The target was a phosphoserine phosphatase RsbU-like protein from Humibacillus xanthopallidus, possibly a single domain of it. Its site was a largely helical surface with adjoining loop residues, a mixture of hydrophobic, polar and charged side chains. The binder was a nanobody (VHH) of 117 residues, numbered here sequentially along the chain, as is the target. Every structure and binding effect described below was computed, and none was measured.

Target sequence: MSAADEAASRAAFTQDHLTTLLRFIPRRDEAARAAAYDLGRRAFGGGISLIEVCRTHGDAVLELMRESPEAEQLDVASAGADLLLDLVAAYDMTHPGPDAVTPSP

Starting nanobody: QVQLVESGGGLVQPGGSLRLSCAASRSISNFYTVGWYRQAPGKERESVASHFLNLVPIYADSVKGRFTISRDNAKNTVYLQMNSLKPEDTAVYYCTTRRRLREPESWGQGTQVTVSS

The two are predicted to dock like this:
């Protein structure tokens, strides 16, 4: 995969992540959480690192707070924190932690 | 409370084009979301195109490259330009908006789009 292909893939992820966050914020129901989890699963399965996901997430939440009325900024931040948990849960399922390693061929 | 009235639907041949309009009863320039959903008979309602805040528009995969959402804030109107229409695009199309995060979505009454030979 060329550097240009990787840049396009990361740009697509950034777009998909922002889309998921924007849809998640006003409704934090089961369907929205499932969409957030699926986003994380696809991102980590596609080789995007946990650090990159977290950086993208933090940048997106801050941007949305700046665009939002002051009265809604805490709600945006709270939704951002909740979404991050769903994303991290997807990482655990696709990248077992060191203490959870089960030797498998 | 915002009232939304869709127009521009109709019967069209495959490969044709339509432009849907959604007139809003008030300014939509600072709304959290403006967008379009559709519902075919016997199917669940699905998002077609959404424009969040001042960010780039978001489209369903099935319509990317064929549909374009836009808005004219001076006219309080949201548009959906639909090109290269296919029979599977047949549905009632709804304009939707959300002004603020704590307010419910507003929905229009819908306009029928039928793509048939």
């Amino acid at each position: 995969m060329s550097a240009a292909d990787e840049a396009a893939s990361r740009a697509a992820f950034t777009q998909d992540h922002l889309t998921t966050l924007l849809r998640f914020i006003p409704r934090r129901d089961e369907a929205a959480r499932a969409a957030a989890y699926d986003l994380g699963r696809r991102a980590f399965g596609g080789g995007i690192s946990l650090i990159e996901v977290c950086r993208t997430h933090g940048d997106a939440v801050l941007e949305l707070m700046r665009e939002s009325p002051e009265a809604e900024q805490l709600d945006v931040a709270s939704a951002g924190a909740d979404l991050l948990l769903d994303l991290v849960a997807a990482y655990d399922m696709t990248h077992p932690g060191p203490d959870a390693v089960t030797p498998s061929p | 409370q915002v009232q939304l009235v869709e127009s521009g639907g109709g019967l069209v041949q495959p490969g044709g084009s339509l432009r849907l309009s959604c007139a809003a009863s008030r300014s939509i320039s600072n709304f959290y979301t403006v967008g379009w959903y559709r519902q075919a008979p016997g199917k669940e309602r699905e998002s077609v195109a959404s424009h969040f805040l001042n960010l780039v528009p978001i489209y369903a995969d099935s319509v990317k490259g064929r549909f374009t959402i836009s808005r004219d804030n001076a006219k309080n109107t949201v548009y959906l330009q639909m090109n290269s229409l296919k029979p599977e695009d047949t549905a009632v199309y709804y304009c939707t908006t959300r002004r603020r995060l704590r307010e419910p979505e507003s929905w229009g009454q819908g306009t029928q789009v039928t793509v048939s030979s």

The starting design could not be placed on the target with confidence. Each mutant was made from the best design so far and compared with it.

Against the target, the CDR2 edit L55→I made for a worse predicted binder. Isoleucine is as large and hydrophobic as leucine, but branches closer to the backbone. Neither design had a reliable pose, so no contact could explain the difference.

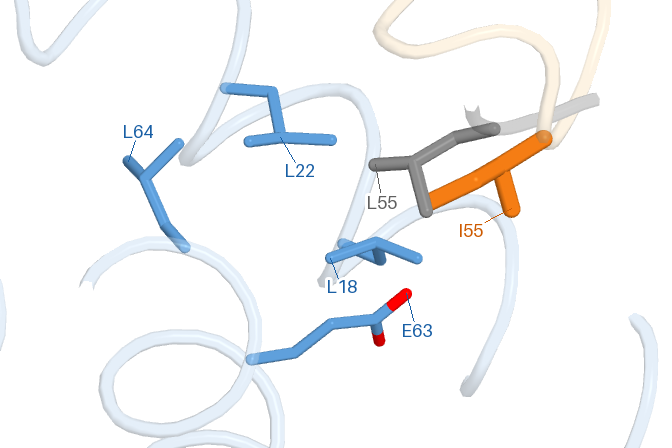
The binder's L55→I edit is shown near target L18, L22, E63 and L64, with the old side chain gray, the new one orange and target residues blue. Only one of the repeated predictions is pictured each time, with dashes for its possible hydrogen bonds; the text goes by what most predictions agree on, which may be fewer bonds.

The verdict on R98→L, in CDR3, was reduced predicted binding. A long, positively charged side chain gave way to a shorter hydrophobic one. With the binder's placement uncertain both before and after, it was unclear whether charge or reach mattered.

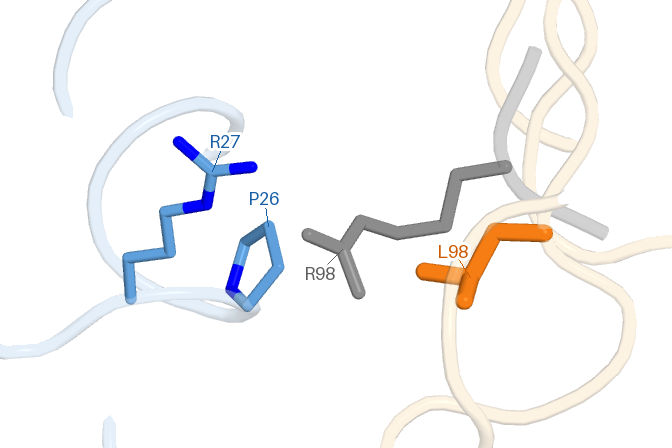
The binder's R98→L edit is shown with target P26 and R27.

Benchmarked against the best design so far, the Y32→F mutant ranked lower for predicted binding. This CDR1 edit kept the aromatic ring and removed only the hydroxyl. That suggested a use for the hydroxyl, perhaps in hydrogen bonding, although neither model was firm enough to identify a partner.

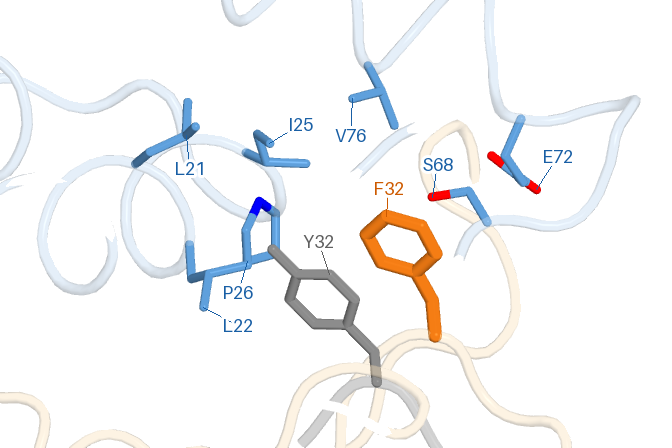
The binder's Y32→F edit is shown among target residues including L22, I25, P26 and E72.

R102→Y, in CDR3, gave a binder expected to be weaker. Tyrosine can pack and form hydrogen bonds, but cannot make arginine's salt bridges. The lost charge was a possible cause, with no dependable pose to confirm it.

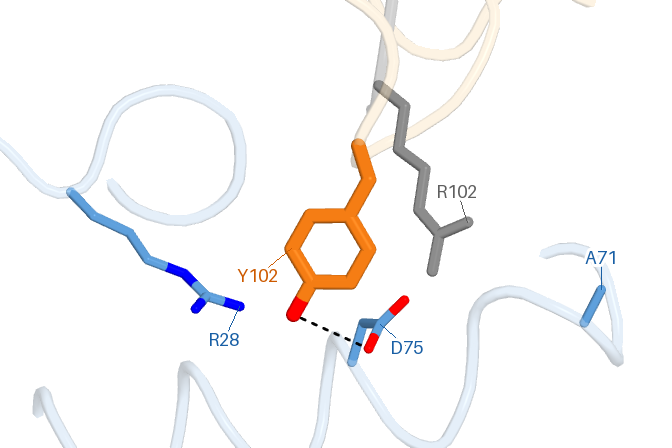
The binder's R102→Y edit is shown with target R28, A71 and D75.

For the neighbouring CDR3 edit L101→K, the computed verdict was poorer binding. Lysine put a charge where there had been a hydrophobic side chain, which is costly if the position becomes buried. Whether it did was unresolved, as neither design docked convincingly.

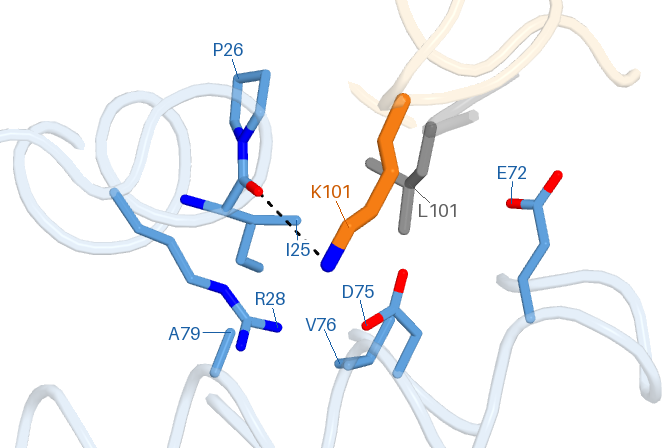
The binder's L101→K edit is shown among target residues including I25, P26, E72 and D75.

Set beside the best design so far, the E105→K mutant came out lower in predicted binding. The edit reversed a charge late in CDR3, adding another basic residue to an arginine-rich loop. No trustworthy contacts were available to account for the result.

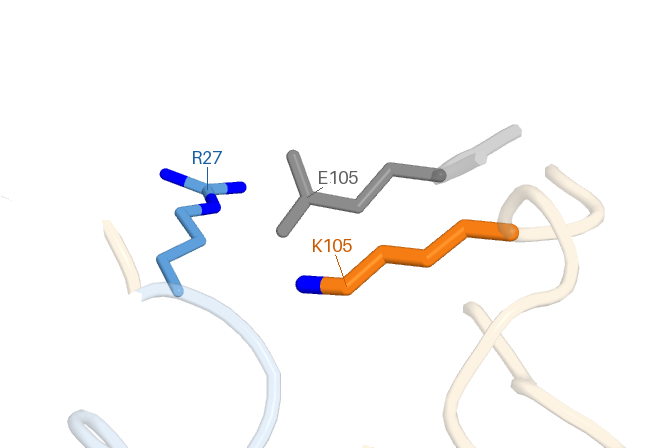
The binder's E105→K edit is shown with target R27.

Against the target, R100→Q made for a poorer binder in the predictions. Glutamine kept this CDR3 position polar while shortening it and removing its charge. The binding mode remained undefined, so the loss could not be traced to a particular interaction.

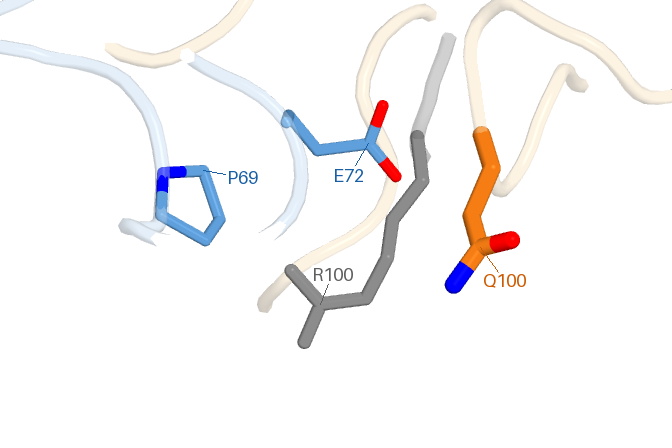
The binder's R100→Q edit is shown with target P69 and E72.

The verdict on L53→G was a drop in modelled binding. Glycine removed a hydrophobic side chain from CDR2 and gave the backbone more freedom. Either effect might have hurt, and the uncertain poses could not separate them.

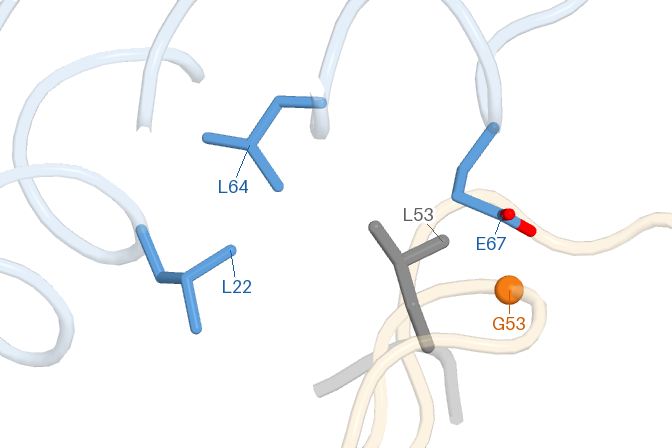
The binder's L53→G edit is shown with target L22, L64 and E67.

Compared with the best design so far, the N54→Y mutant ranked lower for expected binding. A small polar residue in CDR2, of a kind that often supports turns, became a bulky aromatic one. Neither version settled on the target, leaving the cause open.

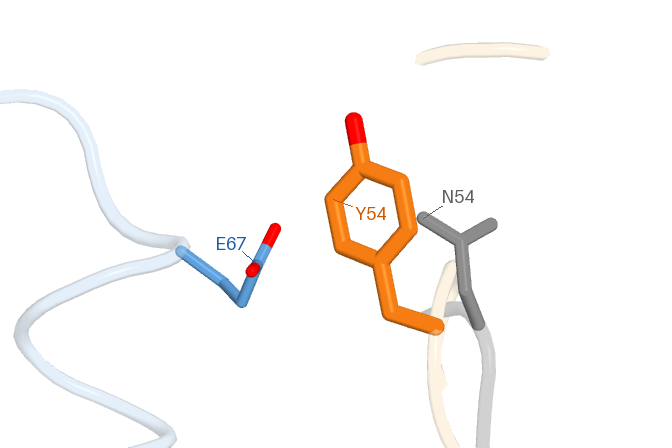
The binder's N54→Y edit is shown with target E67.

E105→G, in CDR3, yielded a weaker predicted binder. Like lysine at this position, glycine removed the negative charge. The two results hinted that the glutamate was useful, though no credible pose showed how.

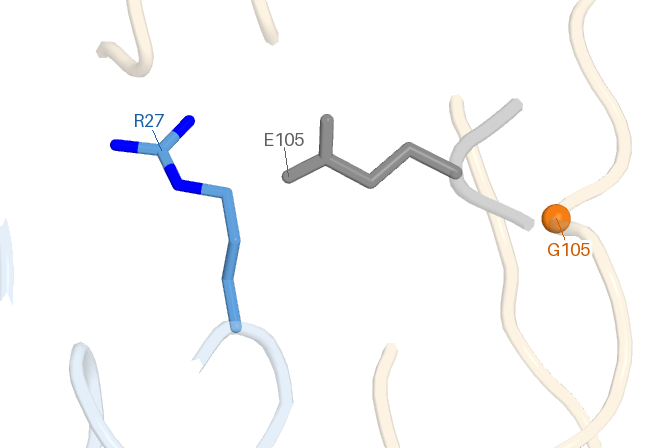
The binder's E105→G edit is shown with target R27.

The computed verdict on L55→V, in CDR2, was reduced binding. Valine is shorter than leucine and, like isoleucine, branches next to the backbone. Both replacements had now lost, suggesting that leucine's shape mattered beyond its hydrophobicity, but the placement was still too doubtful to check this.

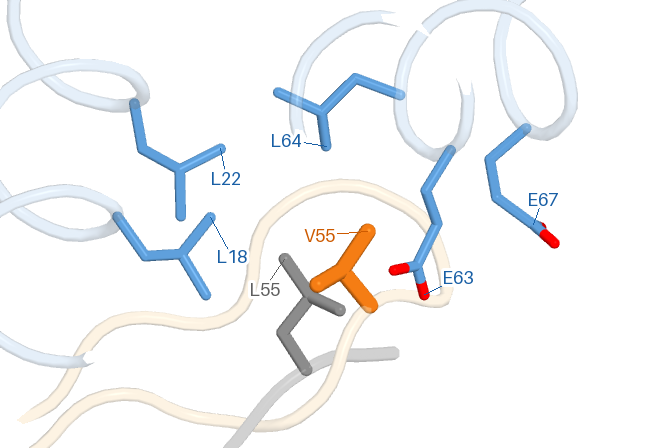
The binder's L55→V edit is shown among target residues including L18, L22 and L64.

Benchmarked against the best design so far, the L53→N mutant fell behind in predicted binding. Asparagine kept roughly leucine's outline at this CDR2 position but made it polar. Together with the glycine result, this pointed to a preference for a hydrophobic side chain, again without reliable contacts as support.

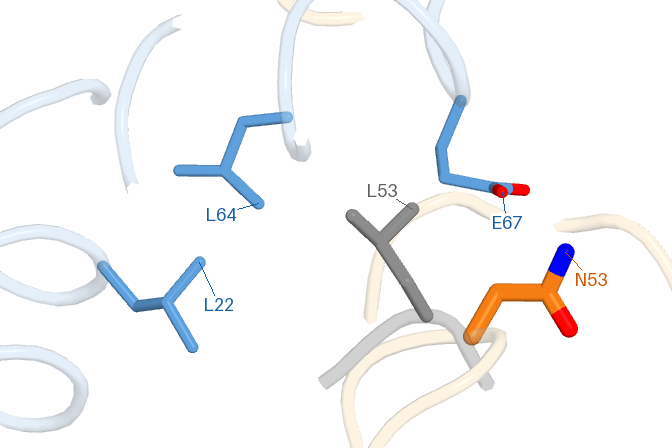
The binder's L53→N edit is shown with target L22, L64 and E67.

Against the target, the CDR3 edit L101→I made for a better predicted binder. Where the leucine design had lacked a convincing pose, this mutant adopted one. Its I101 rested against target I25, P26 and E72, and its backbone formed a hydrogen bond to E72.

Isoleucine and proline on the target offered a nonpolar surface, which plausibly suited a hydrophobic side chain better than the lysine tried earlier. The advantage over leucine presumably lay in shape: branching near the backbone may have improved the fit or steadied the loop for the hydrogen bond. The edit was carried forward, and this mutant became the best design so far.

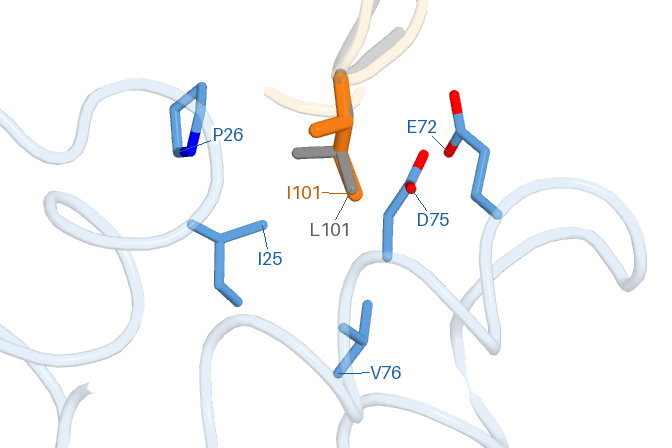
The binder's L101→I edit is shown with target I25, P26, E72, D75 and V76.

The verdict on R98→T, made in CDR3 of the I101 design, was sharply reduced predicted binding. The binder's R98 had lain against target P26, and with threonine there the complex no longer had a well-defined pose. Arginine's long side chain can provide a packing surface as well as a charge. Since leucine had also lost at this position, hydrophobicity alone seemed insufficient, and arginine's reach or charged tip was probably needed. R98 was retained.

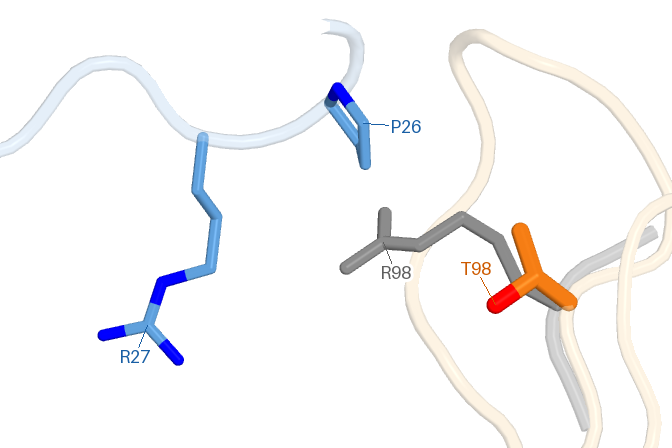
The binder's R98→T edit is shown with target P26 and R27, with the mutant laid onto the earlier design's pose.

Benchmarked against the best design so far, the V56→A mutant ranked higher for predicted binding. Neither valine nor alanine at this CDR2 position touched the target consistently, so the contacts did not explain the gain. The smaller side chain may have acted indirectly, through the loop's shape. A56 was kept alongside I101.

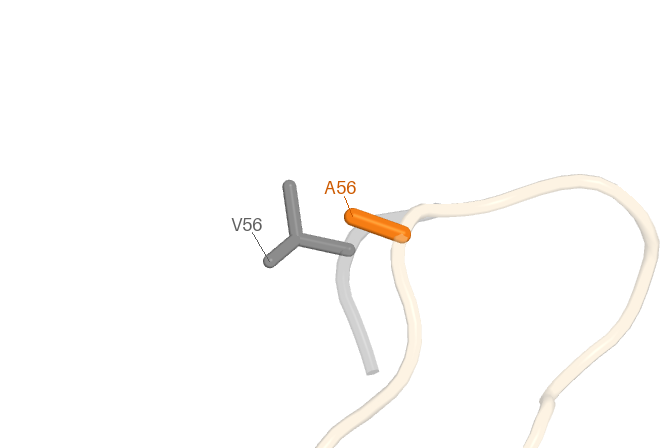
The binder's V56→A edit is shown, with no target residue close enough to be drawn.

Against the target, the CDR1 edit T33→E made for a binder expected to be stronger. Threonine had made no lasting contact, whereas glutamate formed a salt bridge with target R27. The longer, negatively charged side chain could reach and complement that arginine, which was the likely source of the gain. E33 was carried forward as well.

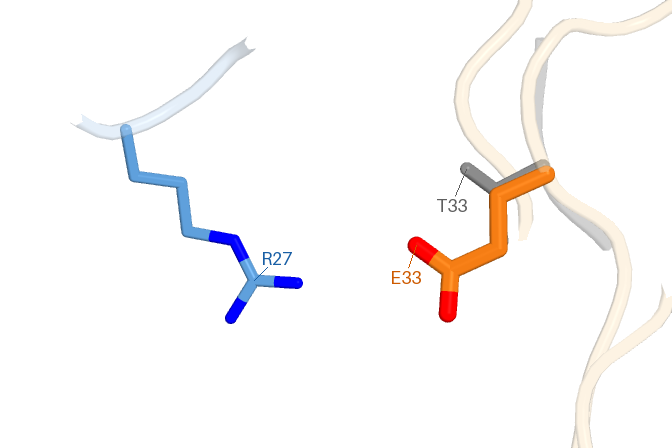
The binder's T33→E edit is shown with target R27.

The best design overall was therefore L101→I/V56→A/T33→E. Its predicted binding was far better than that of the start, although the modelled interface was only moderately certain.

Final nanobody: QVQLVESGGGLVQPGGSLRLSCAASRSISNFYEVGWYRQAPGKERESVASHFLNLAPIYADSVKGRFTISRDNAKNTVYLQMNSLKPEDTAVYYCTTRRRIREPESWGQGTQVTVSS

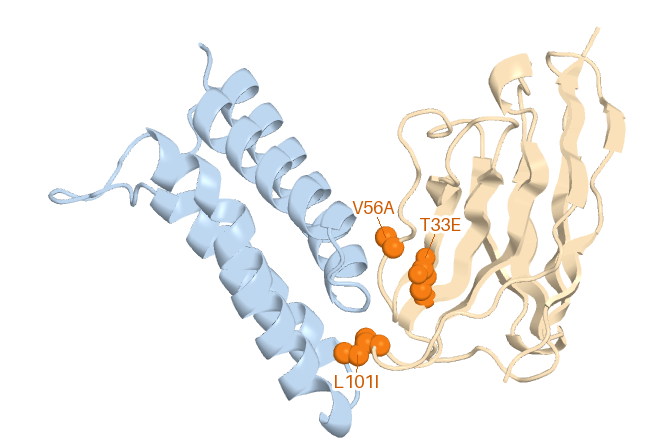
The whole final complex is shown with the target pale blue, the binder pale orange and the side chains that differ from the start as orange spheres.

In the final model, the interface centred on target L22, I25 and P26, and the predictions favored covering these with well-fitted side chains. The binder's I101 and Y32 both packed against I25 and P26, with R98 also resting on P26. Y32 additionally formed a hydrogen bond to the backbone of L22, a plausible reason to prefer tyrosine over phenylalanine. In CDR2, F52 and L55 lay against target L22, and I58 against T19. Shape appeared to matter, since isoleucine was preferred at binder position 101 and leucine at 55.

Around that patch, the predictions favored partners for the target's charges. Target R27 paired with the binder's acidic E33 and formed a hydrogen bond with framework Y37, while target R23 formed one with framework S47. On the acidic side, target D75 made a salt bridge with the binder's R102 and also touched I101. Target E72 packed against R100 and I101 and held the latter's backbone hydrogen bond. The untested positions among these were supported by modelled contacts alone.

The predictions argued against lysine at binder position 101, removing the hydroxyl of Y32, and trading R100 or R102 for the neutral residues tried. They also favored keeping L53, N54 and E105 and using alanine at 56, for reasons the contacts did not reveal. Above all, they favored keeping R98: although it sat near the like charge of target R27, both replacements lowered predicted binding, threonine by a large margin.